# An Antibody on a Viral Head-Tail Adaptor: A Study in Interface Chemistry

## The target and its binding site

The target is the head-tail adaptor protein, which in tailed phages helps join the DNA-filled head to the tail. The binder is an antibody Fv, with a heavy chain (HC) and a light chain (LC), each numbered sequentially from its first residue.

Target sequence: MIISRLNNRITFFSLAPSVNDDGVPIENVRTDEYSCWAEIAKSTNKEFKEVTKETTDFYIRYRQNKLVDQIWKIDFDGRIYEIVQVEEDFLNHDLTKIKGVLVK

Starting binder, HC and LC: VH: EVQLVESGGGVVQPGRSLRLSCAASGFTFSDYMMHWVRQAPGKGPEWVAVIGSNGGNSHSADSVKGRFTISRDNSFNTLYLQMNSLGPEDTAVYYCAREDYDETLRDSGLRLGFWGQGTLVTVSS VL: QSVLTQPPSVSGAPGQRVTISCTGSSSVNLADNYVHWYQQLPGRAPKLLIFDNNKRPSGVPDRFSGSKSGTSASLAITGLQTEDEAYYYCQSVEYNIDVAVFGGGTKVTVL

The two are predicted to dock like this:
């Protein structure tokens, strides 16, 4: 049985600092950069003896012309993730793997 | 045998609403992303909307955004399209289509392997 | 206006070869995305004819073939038959929003 793994919709976005007319910082400005279908899986950080930080893996279609910028954030149904790693599949052009940490 | 049967089309006046249904059989409906695609007379197909297999995620074309809502009921193997604020530009045959997958590739390629017969929506005064 | 460009029509005599081109745009890069082809007989729904650039579903004759080079894709019909008279559409992905897009279609006429 073949089941679609890219079954969730996510949005990559950036934040830029903003100020009011008096130069006082206000809320950052969000710009939506790219939306796509993704496979989402929880993961643990196996690089350490103790798992202290829960991470989420996102798998999206590889795109030679649309590489993910690691400074972007991910919005999945209002949950906001900071990108901590991007693994592009330059060899096989299969899926791009993105590791994110939930920041709310 | 995979079957997709659309219904709910008809002739309506501008500004009115319609709800389309697509009855699915011959496959496990809840395993598949589903699409609505429309085709205006004499034109090529135009993708309208897609919904994830569990119904929790969807996306619509800019041309129908805010007016059309795709939904599904996996317990009744049925796909829906709620169409509000219809205009003459929405006149088309509306098809439901099943997205097919290849086990050797992780992405779907957005391949629409099975289409229903379509249901005609005509918006005229 | 279609994001994928196809010739509006092509024609050939029975037994001849015809080809249909499909060219991407700035928003649809065919080099990075699969191309699928659909056949639409008069009064019928589109039917998947070629998928993943060059693969045939079960039941599609081997006289239909697809190819892709760079930003262009092609459908070839060899040994043209009268029942091949139909509209043919290419389809790919608009990668900025990861959704399906179609060409405007090519009418194949058998002389």
């Amino acid at each position: 049985m073949i089941i679609s793994r890219l079954n969730n919709r996510i949005t990559f976005f950036s934040l830029a600092p903003s100020v009011n007319d008096d130069g006082v910082p206000i809320e950052n400005v969000r710009t939506d950069e790219y939306s796509c279908w993704a496979e989402i899986a929880k993961s643990t950080n196996k690089e350490f003896k103790e798992v202290t930080k829960e991470t989420t893996d996102f798998y999206i279609r590889y795109r030679q012309n649309k590489l993910v910028d690691q400074i972007w954030k991910i919005d999945f149904d209002g949950r906001i993730y900071e990108i901590v790693q991007v693994e592009e599949d330059f060899l096989n052009h299969d899926l791009t793997k993105i590791k994110g940490v939930l920041v709310k | 045998e995979v079957q997709l049967v659309e219904s709910g089309g008809g002739v309506v006046q501008p500004g009115r609403s319609l709800r389309l249904s697509c009855a699915a059989s011959g496959f496990t409906f809840s395993d598949y992303m589903m699409h609505w695609v429309r085709q205006a007379p004499g034109k090529g197909p135009e993708w309208v909307a897609v919904i994830g297999s569990n119904g929790g995620n969807s996306h619509s074309a800019d041309s129908v955004k805010g007016r059309f809502t795709i939904s599904r009921d996996n317990s009744f193997n049925t796909l829906y399209l709620q169409m509000n604020s219809l205009g003459p530009e929405d006149t088309a045959v509306y098809y439901c289509a099943r997205e097919d997958y290849d086990e050797t590739l992780r992405d779907s390629g957005l391949r629409l392997g099975f289409w229903g017969q379509g249901t005609l929506v005509t918006v005229s005064s | 206006q279609s994001v994928l460009t196809q010739p509006p029509s092509v024609s050939g005599a029975p037994g001849q070869r015809v080809t249909i081109s499909c060219t991407g745009s700035s928003s649809v890069n065919l080099a990075d995305n699969y191309v699928h082809w659909y056949q639409q007989l008069p009064g019928r729904a589109p039917k998947l004819l070629i998928f993943d650039n060059n693969k045939r579903p079960s039941g599609v004759p081997d006289r239909f073939s697809g190819s892709k080079s760079g930003t262009s894709a092609s459908l070839a019909i060899t040994g043209l038959q009268t029942e091949d008279e139909a509209y043919y559409y290419c389809q790919s992905v608009e990668y900025n929003i990861d959704v399906a897009v179609f060409g405007g279609g090519t009418k194949v006429t058998v002389l």

Everything said here about structure or binding is computed; none of it has been measured.

The site is mixed in character. Near the target's start lie the greasy residues Ile2, Ile3 and Leu6, with polar Ser4 and Asn7 among them. Trp37 offers a broad aromatic surface, flanked by Cys36 and Ser35. Arg9, Arg61, Arg63 and Lys66 make one side strongly positive, while Asp94 adds a negative spot.

In the starting model, HC Met33 and Val50 rest on Trp37, HC Ser53 hydrogen-bonds to Asn7, and HC Tyr101 covers Ile2, Ile3 and Ser4. HC Asp107 and LC Asp98 form salt bridges with the arginines. This design is the first baseline.

## The light-chain third loop beside Arg63

The first candidate carries LC Y95D. The old tyrosine lies against the target's Arg63 and Lys66, and its backbone hydrogen-bonds to Arg63. Under Y95D, binding to the target is predicted to be better, so the swap joins the baseline. Asp95 makes only slight contact with Tyr34, Arg63 and Lys66, while HC Arg106 now reaches His93. A smaller side chain may simply suit this spot better than a bulky ring.

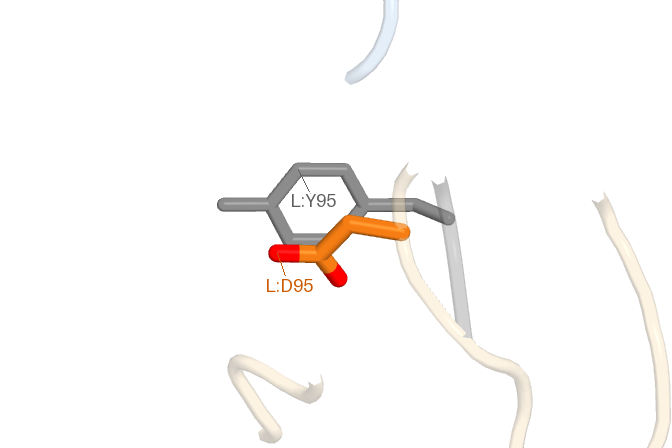
Close-up of LC Y95D, the old binder laid onto the new pose, with the old side chain gray and the new one orange; target residues would be blue, but none is close enough to be drawn. Only one of the repeated predictions is pictured each time, with dashes for its possible hydrogen bonds; the text counts only contacts that most of the models share.

## The heavy-chain loops over Asn7 and Trp37

The next candidate combines HC N54Y + H59Y + R106M. Asn54 touches Asn7 and hydrogen-bonds to it through its backbone, His59 rests on Arg9, and Arg106 contacts His93. The binder bearing these swaps is predicted to engage the target less tightly than the baseline does, which stays unchanged. Tyr54 keeps both contacts, Tyr59 only grazes Arg9, and Met106 moves onto Ile2, Ile3, Asp94 and Leu95. Methionine has no charge to offer Asp94, which may contribute, but the three effects cannot be separated.

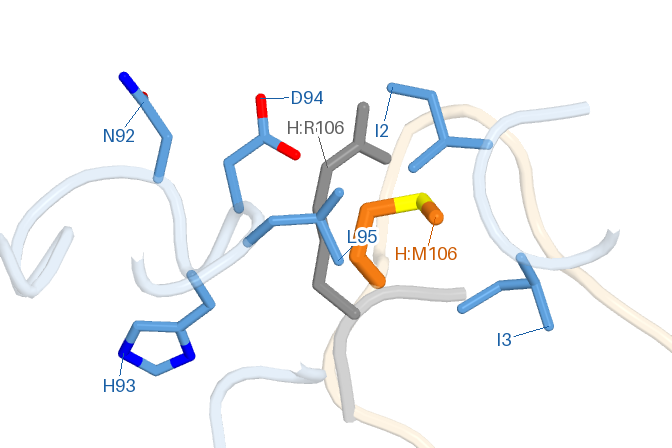
Close-up of HC R106M, with target residues Ile2, Ile3, Asn92, His93, Asp94 and Leu95.

Another trio follows: HC M33E + HC G52F + LC D98Y. Met33 sits on Leu6 and Trp37, Gly52 lightly touches Asn7 and Trp37, and LC Asp98 holds a salt bridge with Arg63. The predicted affinity is flagged down, by a wide margin, and the baseline stands. The model cannot place the altered binder reliably, so there are no new contacts to interpret. A charged glutamate probably suits the greasy Leu6 and Trp37 surface poorly, though no single swap can be blamed.

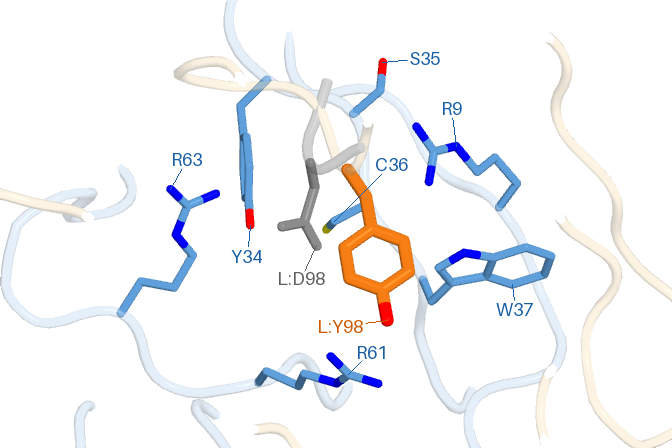
Close-up of LC D98Y, the variant laid onto the earlier design's pose, with target residues Arg9, Tyr34, Ser35, Cys36, Trp37, Arg61 and Arg63.

HC S53L is tried alone. Ser53 touches Ser4, and its side chain hydrogen-bonds to Ser4's backbone and to Asn7; its own backbone also bonds to Asn7. Under S53L, binding to the target is predicted to be far worse, and the serine is kept. No dependable placement emerges for the variant. Leucine's side chain cannot hydrogen-bond, a likely handicap beside these polar partners.

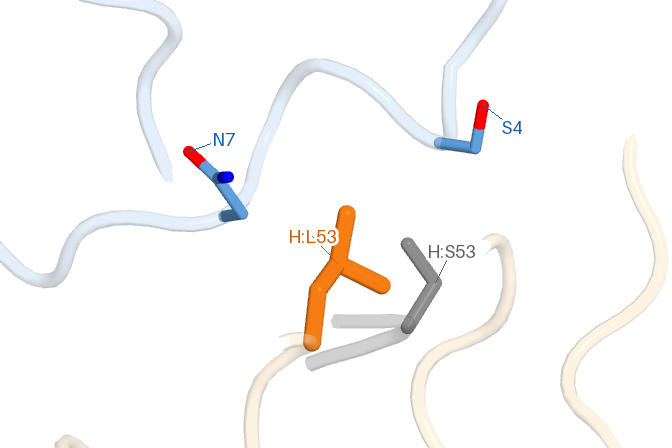
Close-up of HC S53L, with target residues Ser4 and Asn7.

The next candidate joins HC G52P + G109Y + R111L. Gly52 only brushes Asn7 and Trp37, while Gly109 and Arg111 make no steady contact with the target. The binder bearing these swaps is predicted to engage the target more tightly than the baseline does, and all three are carried forward. Pro52 now rests on Asn7 and Trp37, and Tyr109 on Arg61 and Arg63; Leu111 still touches nothing. HC Arg106 gains a backbone hydrogen bond to Arg61, although HC Glu99 loses its salt bridge there. Tyrosine's aromatic ring is a plausible partner for the arginines, but the gain belongs to the trio.

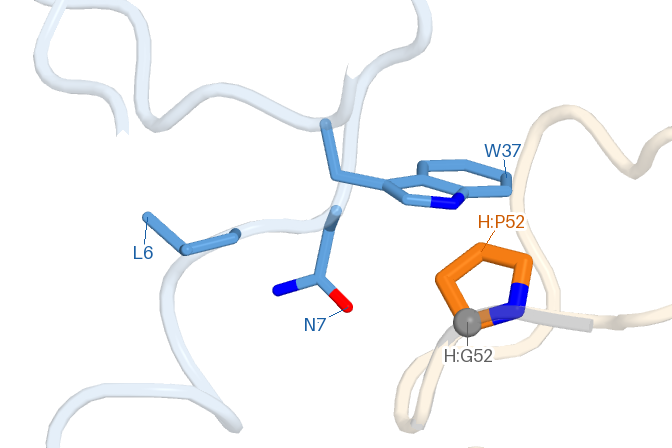
Close-up of HC G52P, with target residues Leu6, Asn7 and Trp37.

Three more HC positions change together in D31E + P52M + S108N. Asp31 lightly touches Met1 and Ser4, Pro52 rests on Asn7 and Trp37, and Ser108 hydrogen-bonds to Arg61 through its backbone. The predicted affinity flag reads down, and sharply, so the baseline keeps its residues. The model finds no trustworthy arrangement for the candidate. Methionine's greater length may crowd position 52, but the other swaps could share the fault.

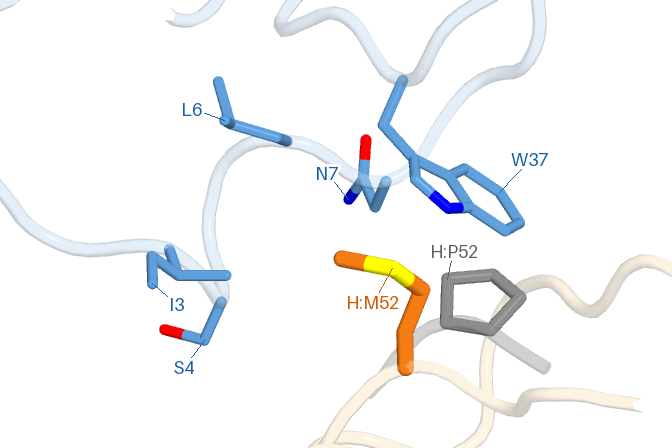
Close-up of HC P52M, with target residues Ile3, Ser4, Leu6, Asn7 and Trp37.

## The second loops, at the edge of the interface

LC N53D alters a residue with no steady target contact. Under N53D, binding to the target is predicted to be essentially unaffected, and the baseline keeps asparagine. Asp53 also touches nothing steadily. Elsewhere, HC Tyr32 loses Met1 and HC Met33 loses Ile3, yet these changes leave no clear mark on the prediction.

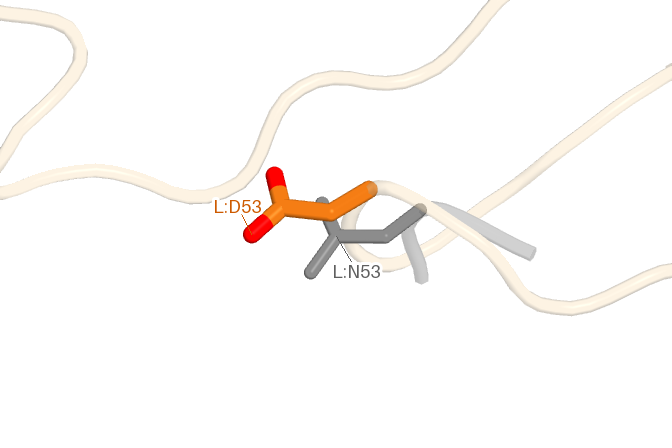
Close-up of LC N53D, with no target residue close enough to be drawn.

HC G56K also starts from a residue without steady target contact. The binder bearing G56K is predicted to engage the target more tightly than the baseline does, and Lys56 is carried forward. The lysine itself makes no steady contact. Nearby, HC Met33 regains Leu6, while HC Asn57 regains Trp37 and hydrogen-bonds to Asn7's backbone; HC Ser53 loses its side-chain hydrogen bonds to Ser4 and Asn7. The contacts do not show how the lysine produces the gain.

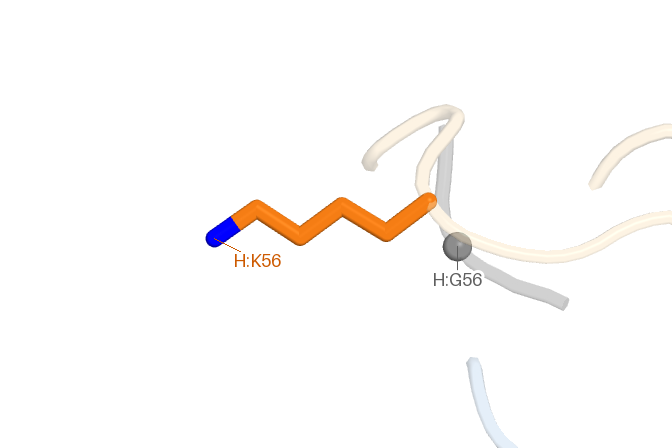
Close-up of HC G56K, with no target residue close enough to be drawn.

## Heavy-chain packing around Trp37

HC P52F returns to the position over Asn7 and Trp37, this time alone. Proline touches both residues. The predicted affinity is flagged down, by a large margin, and proline stays. The phenylalanine variant has no reliable modelled pose. Its ring is probably too large for this place.

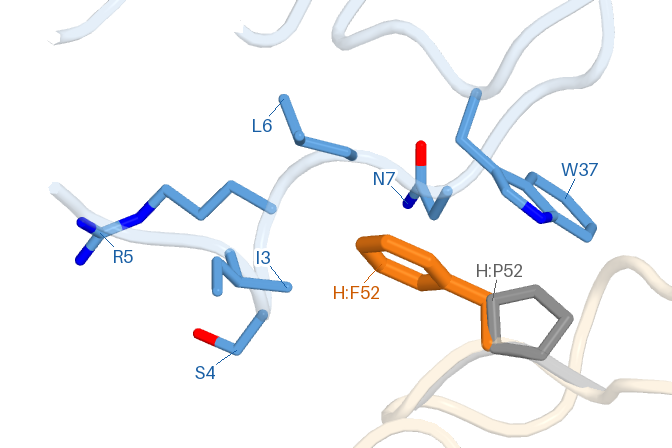
Close-up of HC P52F, with target residues Ile3, Ser4, Arg5, Leu6, Asn7 and Trp37.

HC P52T tests a smaller replacement for the same proline and its contacts with Asn7 and Trp37. Under P52T, binding to the target is predicted to be worse, and proline again stays. Thr52 touches the same two residues. HC Ser53 regains its hydrogen bond to Ser4's backbone, but HC Met33 loses Leu6. Threonine's added polarity may suit Trp37 less well, though the contacts at position 52 look much alike.

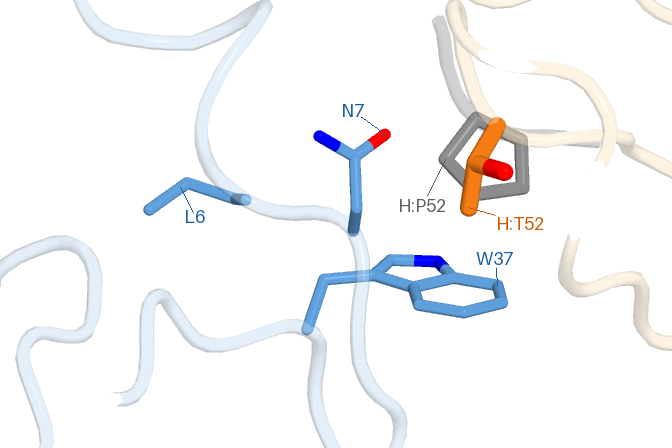
Close-up of HC P52T, with target residues Leu6, Asn7 and Trp37.

HC L105P changes a third-loop residue that has no steady target contact. The binder bearing L105P is predicted to engage the target about as tightly as the baseline does, so leucine remains. Pro105 makes no steady contact either, and the one notable gain is HC Tyr101 touching Met1. A side chain that does not meet the target may have little direct influence here.

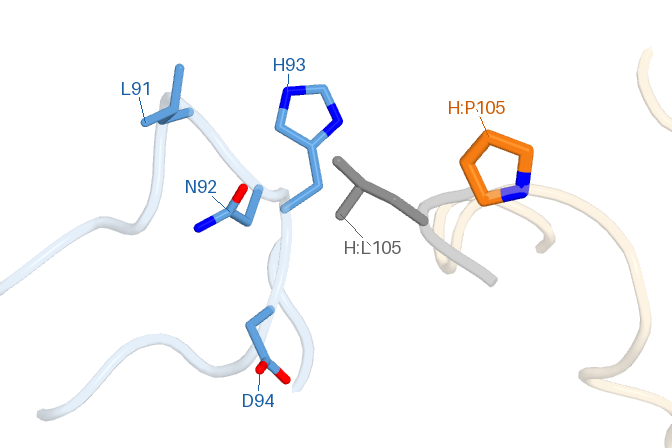
Close-up of HC L105P, with target residues Leu91, Asn92, His93 and Asp94.

HC V50L enlarges a greasy side chain that rests on Trp37. The predicted affinity flag is down, and the baseline retains valine. Leu50 still lies on Trp37, but LC Asp98 loses its salt bridge with Arg9, a backbone pairing with Ser35 and its contact with Cys36. Leucine's extra bulk may fit less comfortably.

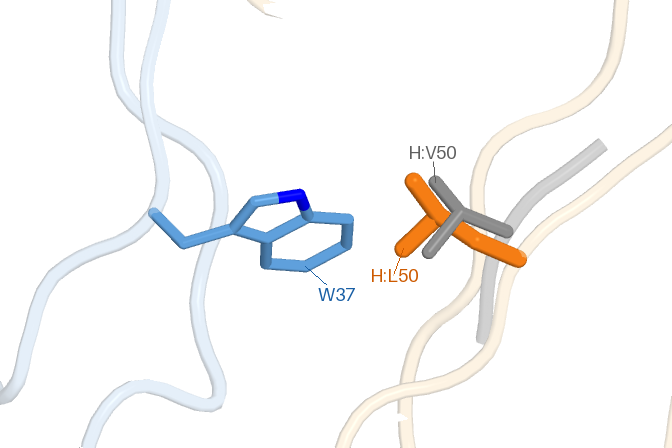
Close-up of HC V50L, with target residue Trp37.

## The light chain along the Ser35 strand

LC N53D appears again, now on a baseline that includes HC Lys56. Asn53 still has no steady target contact. Under N53D, binding to the target is predicted to be better this time, and Asp53 is carried forward. It touches nothing steadily itself, while LC Ile97 gains contact with Ser35. The contacts do not explain why the same swap now helps.

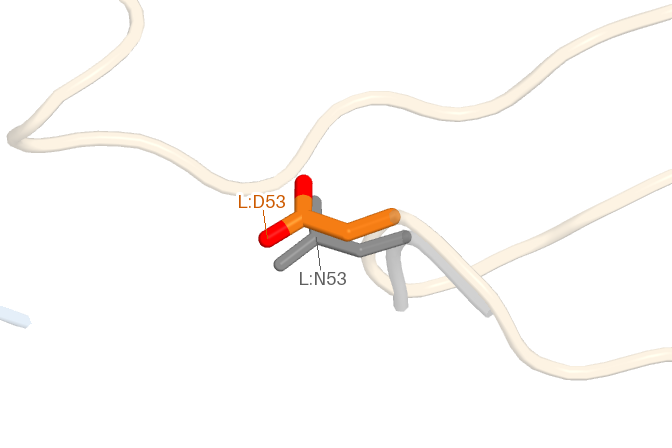
Close-up of LC N53D, with no target residue close enough to be drawn.

The next candidate combines HC N54D + HC E99D + LC N96Q. HC Asn54 touches Asn7 and bonds to it through its backbone; HC Glu99 grazes Arg61. LC Asn96 lies on Glu33, pairs backbone to backbone with Ser35, and hydrogen-bonds to Lys66. The binder bearing these swaps is predicted to engage the target far less tightly than the baseline does, and none is kept. The whole pose shifts. HC Asp54 loses the backbone bond, HC Asp99 loses Arg61, and LC Gln96 trades Lys66 for the backbone of the target's Asp32. Glutamine's extra length may disturb a well-matched spot, but the trio hides each contribution.

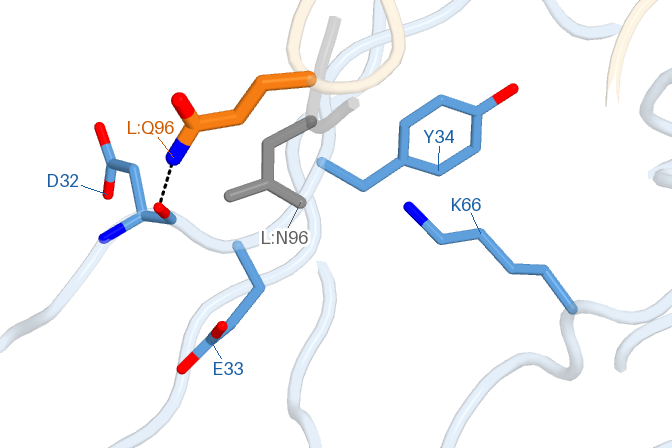
Close-up of LC N96Q, with target residues Asp32, Glu33, Tyr34 and Lys66.

LC D98L removes an acid that forms a salt bridge with Arg9, pairs with Ser35 through its backbone, touches Cys36 and hydrogen-bonds to Trp37's backbone. The predicted affinity is flagged flat, and the baseline keeps aspartate. Leu98 retains only Cys36. However, LC Asp32, Asp95 and Ile97 gain backbone hydrogen bonds to Asn65, Arg63 and Arg9, which may offset the lost charge pairing.

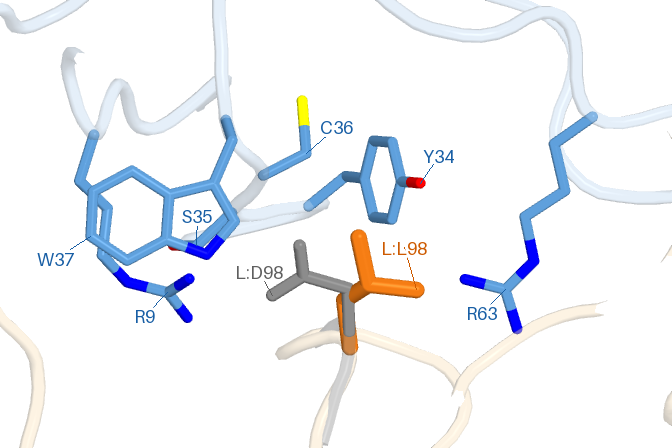
Close-up of LC D98L, with target residues Arg9, Tyr34, Ser35, Cys36, Trp37 and Arg63.

Another candidate spans both chains: HC S53D + HC S58N + LC D95G. Ser53 touches Ser4 and bonds to Asn7 through its backbone, Ser58 grazes Trp37, and LC Asp95 grazes Tyr34, Arg63 and Lys66. Under these swaps, binding to the target is predicted to be about the same, and the baseline is unchanged. HC Asp53 pairs with Ser4's backbone, touches Arg5 and hydrogen-bonds to Asn7; Asn58 and Gly95 keep the old light contacts. Aspartate's polarity plausibly lets it stand in for serine, although the combination could mask opposing effects.

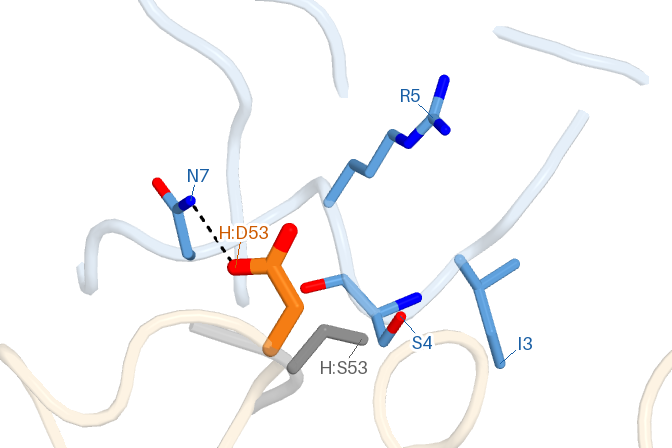
Close-up of HC S53D, with target residues Ile3, Ser4, Arg5 and Asn7.

The overall best is therefore the baseline reached when LC N53D is adopted. Relative to the start it carries HC G52P + G56K + G109Y + R111L and LC N53D + Y95D, and its predicted binding is far better.

Best design, HC and LC: VH: EVQLVESGGGVVQPGRSLRLSCAASGFTFSDYMMHWVRQAPGKGPEWVAVIPSNGKNSHSADSVKGRFTISRDNSFNTLYLQMNSLGPEDTAVYYCAREDYDETLRDSYLLLGFWGQGTLVTVSS VL: QSVLTQPPSVSGAPGQRVTISCTGSSSVNLADNYVHWYQQLPGRAPKLLIFDDNKRPSGVPDRFSGSKSGTSASLAITGLQTEDEAYYYCQSVEDNIDVAVFGGGTKVTVL

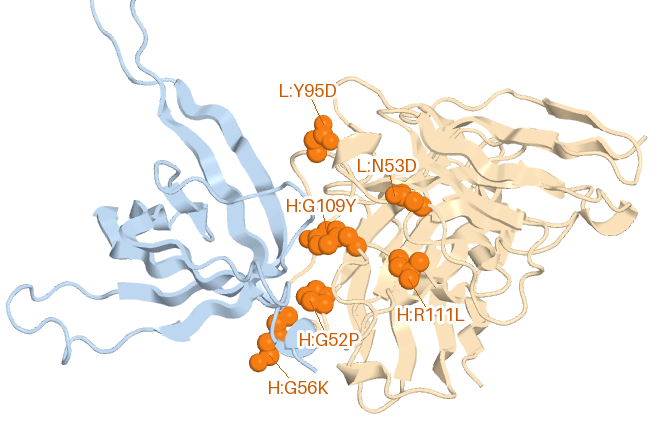
The whole final complex, with the target pale blue, the binder pale orange and the side chains that differ from the start shown as orange spheres.

## What this target wants from a binder

The predictions favor a compact heavy-chain surface over Asn7 and Trp37. At HC 52, proline is the best choice seen: phenylalanine alone is far worse, threonine is worse, and methionine fails in company. At HC 50, valine is preferred to leucine. Greasy Met33 suits Leu6 and Trp37, and a charge there looks risky, though glutamate was tried only alongside other swaps.

HC 53 calls for a polar side chain near Ser4 and Asn7. Serine works, aspartate appears tolerable in combination, and leucine is strongly disfavored. Keeping Asn54 and LC Asn96 is the cautious choice, since their replacements fared badly only in groups.

Around the arginines, HC Tyr109 is a promising aromatic partner, with its credit shared. LC 95 favors aspartate over tyrosine, and glycine seems acceptable in combination. LC Asp98 makes many contacts, yet leucine matches it in the prediction, so a salt bridge in a model is not proof of necessity.

Finally, HC Lys56 and LC Asp53 are favored without steady target contacts, and the latter helps on only one of two baselines. Such edge positions merit testing, and retesting when the surroundings change.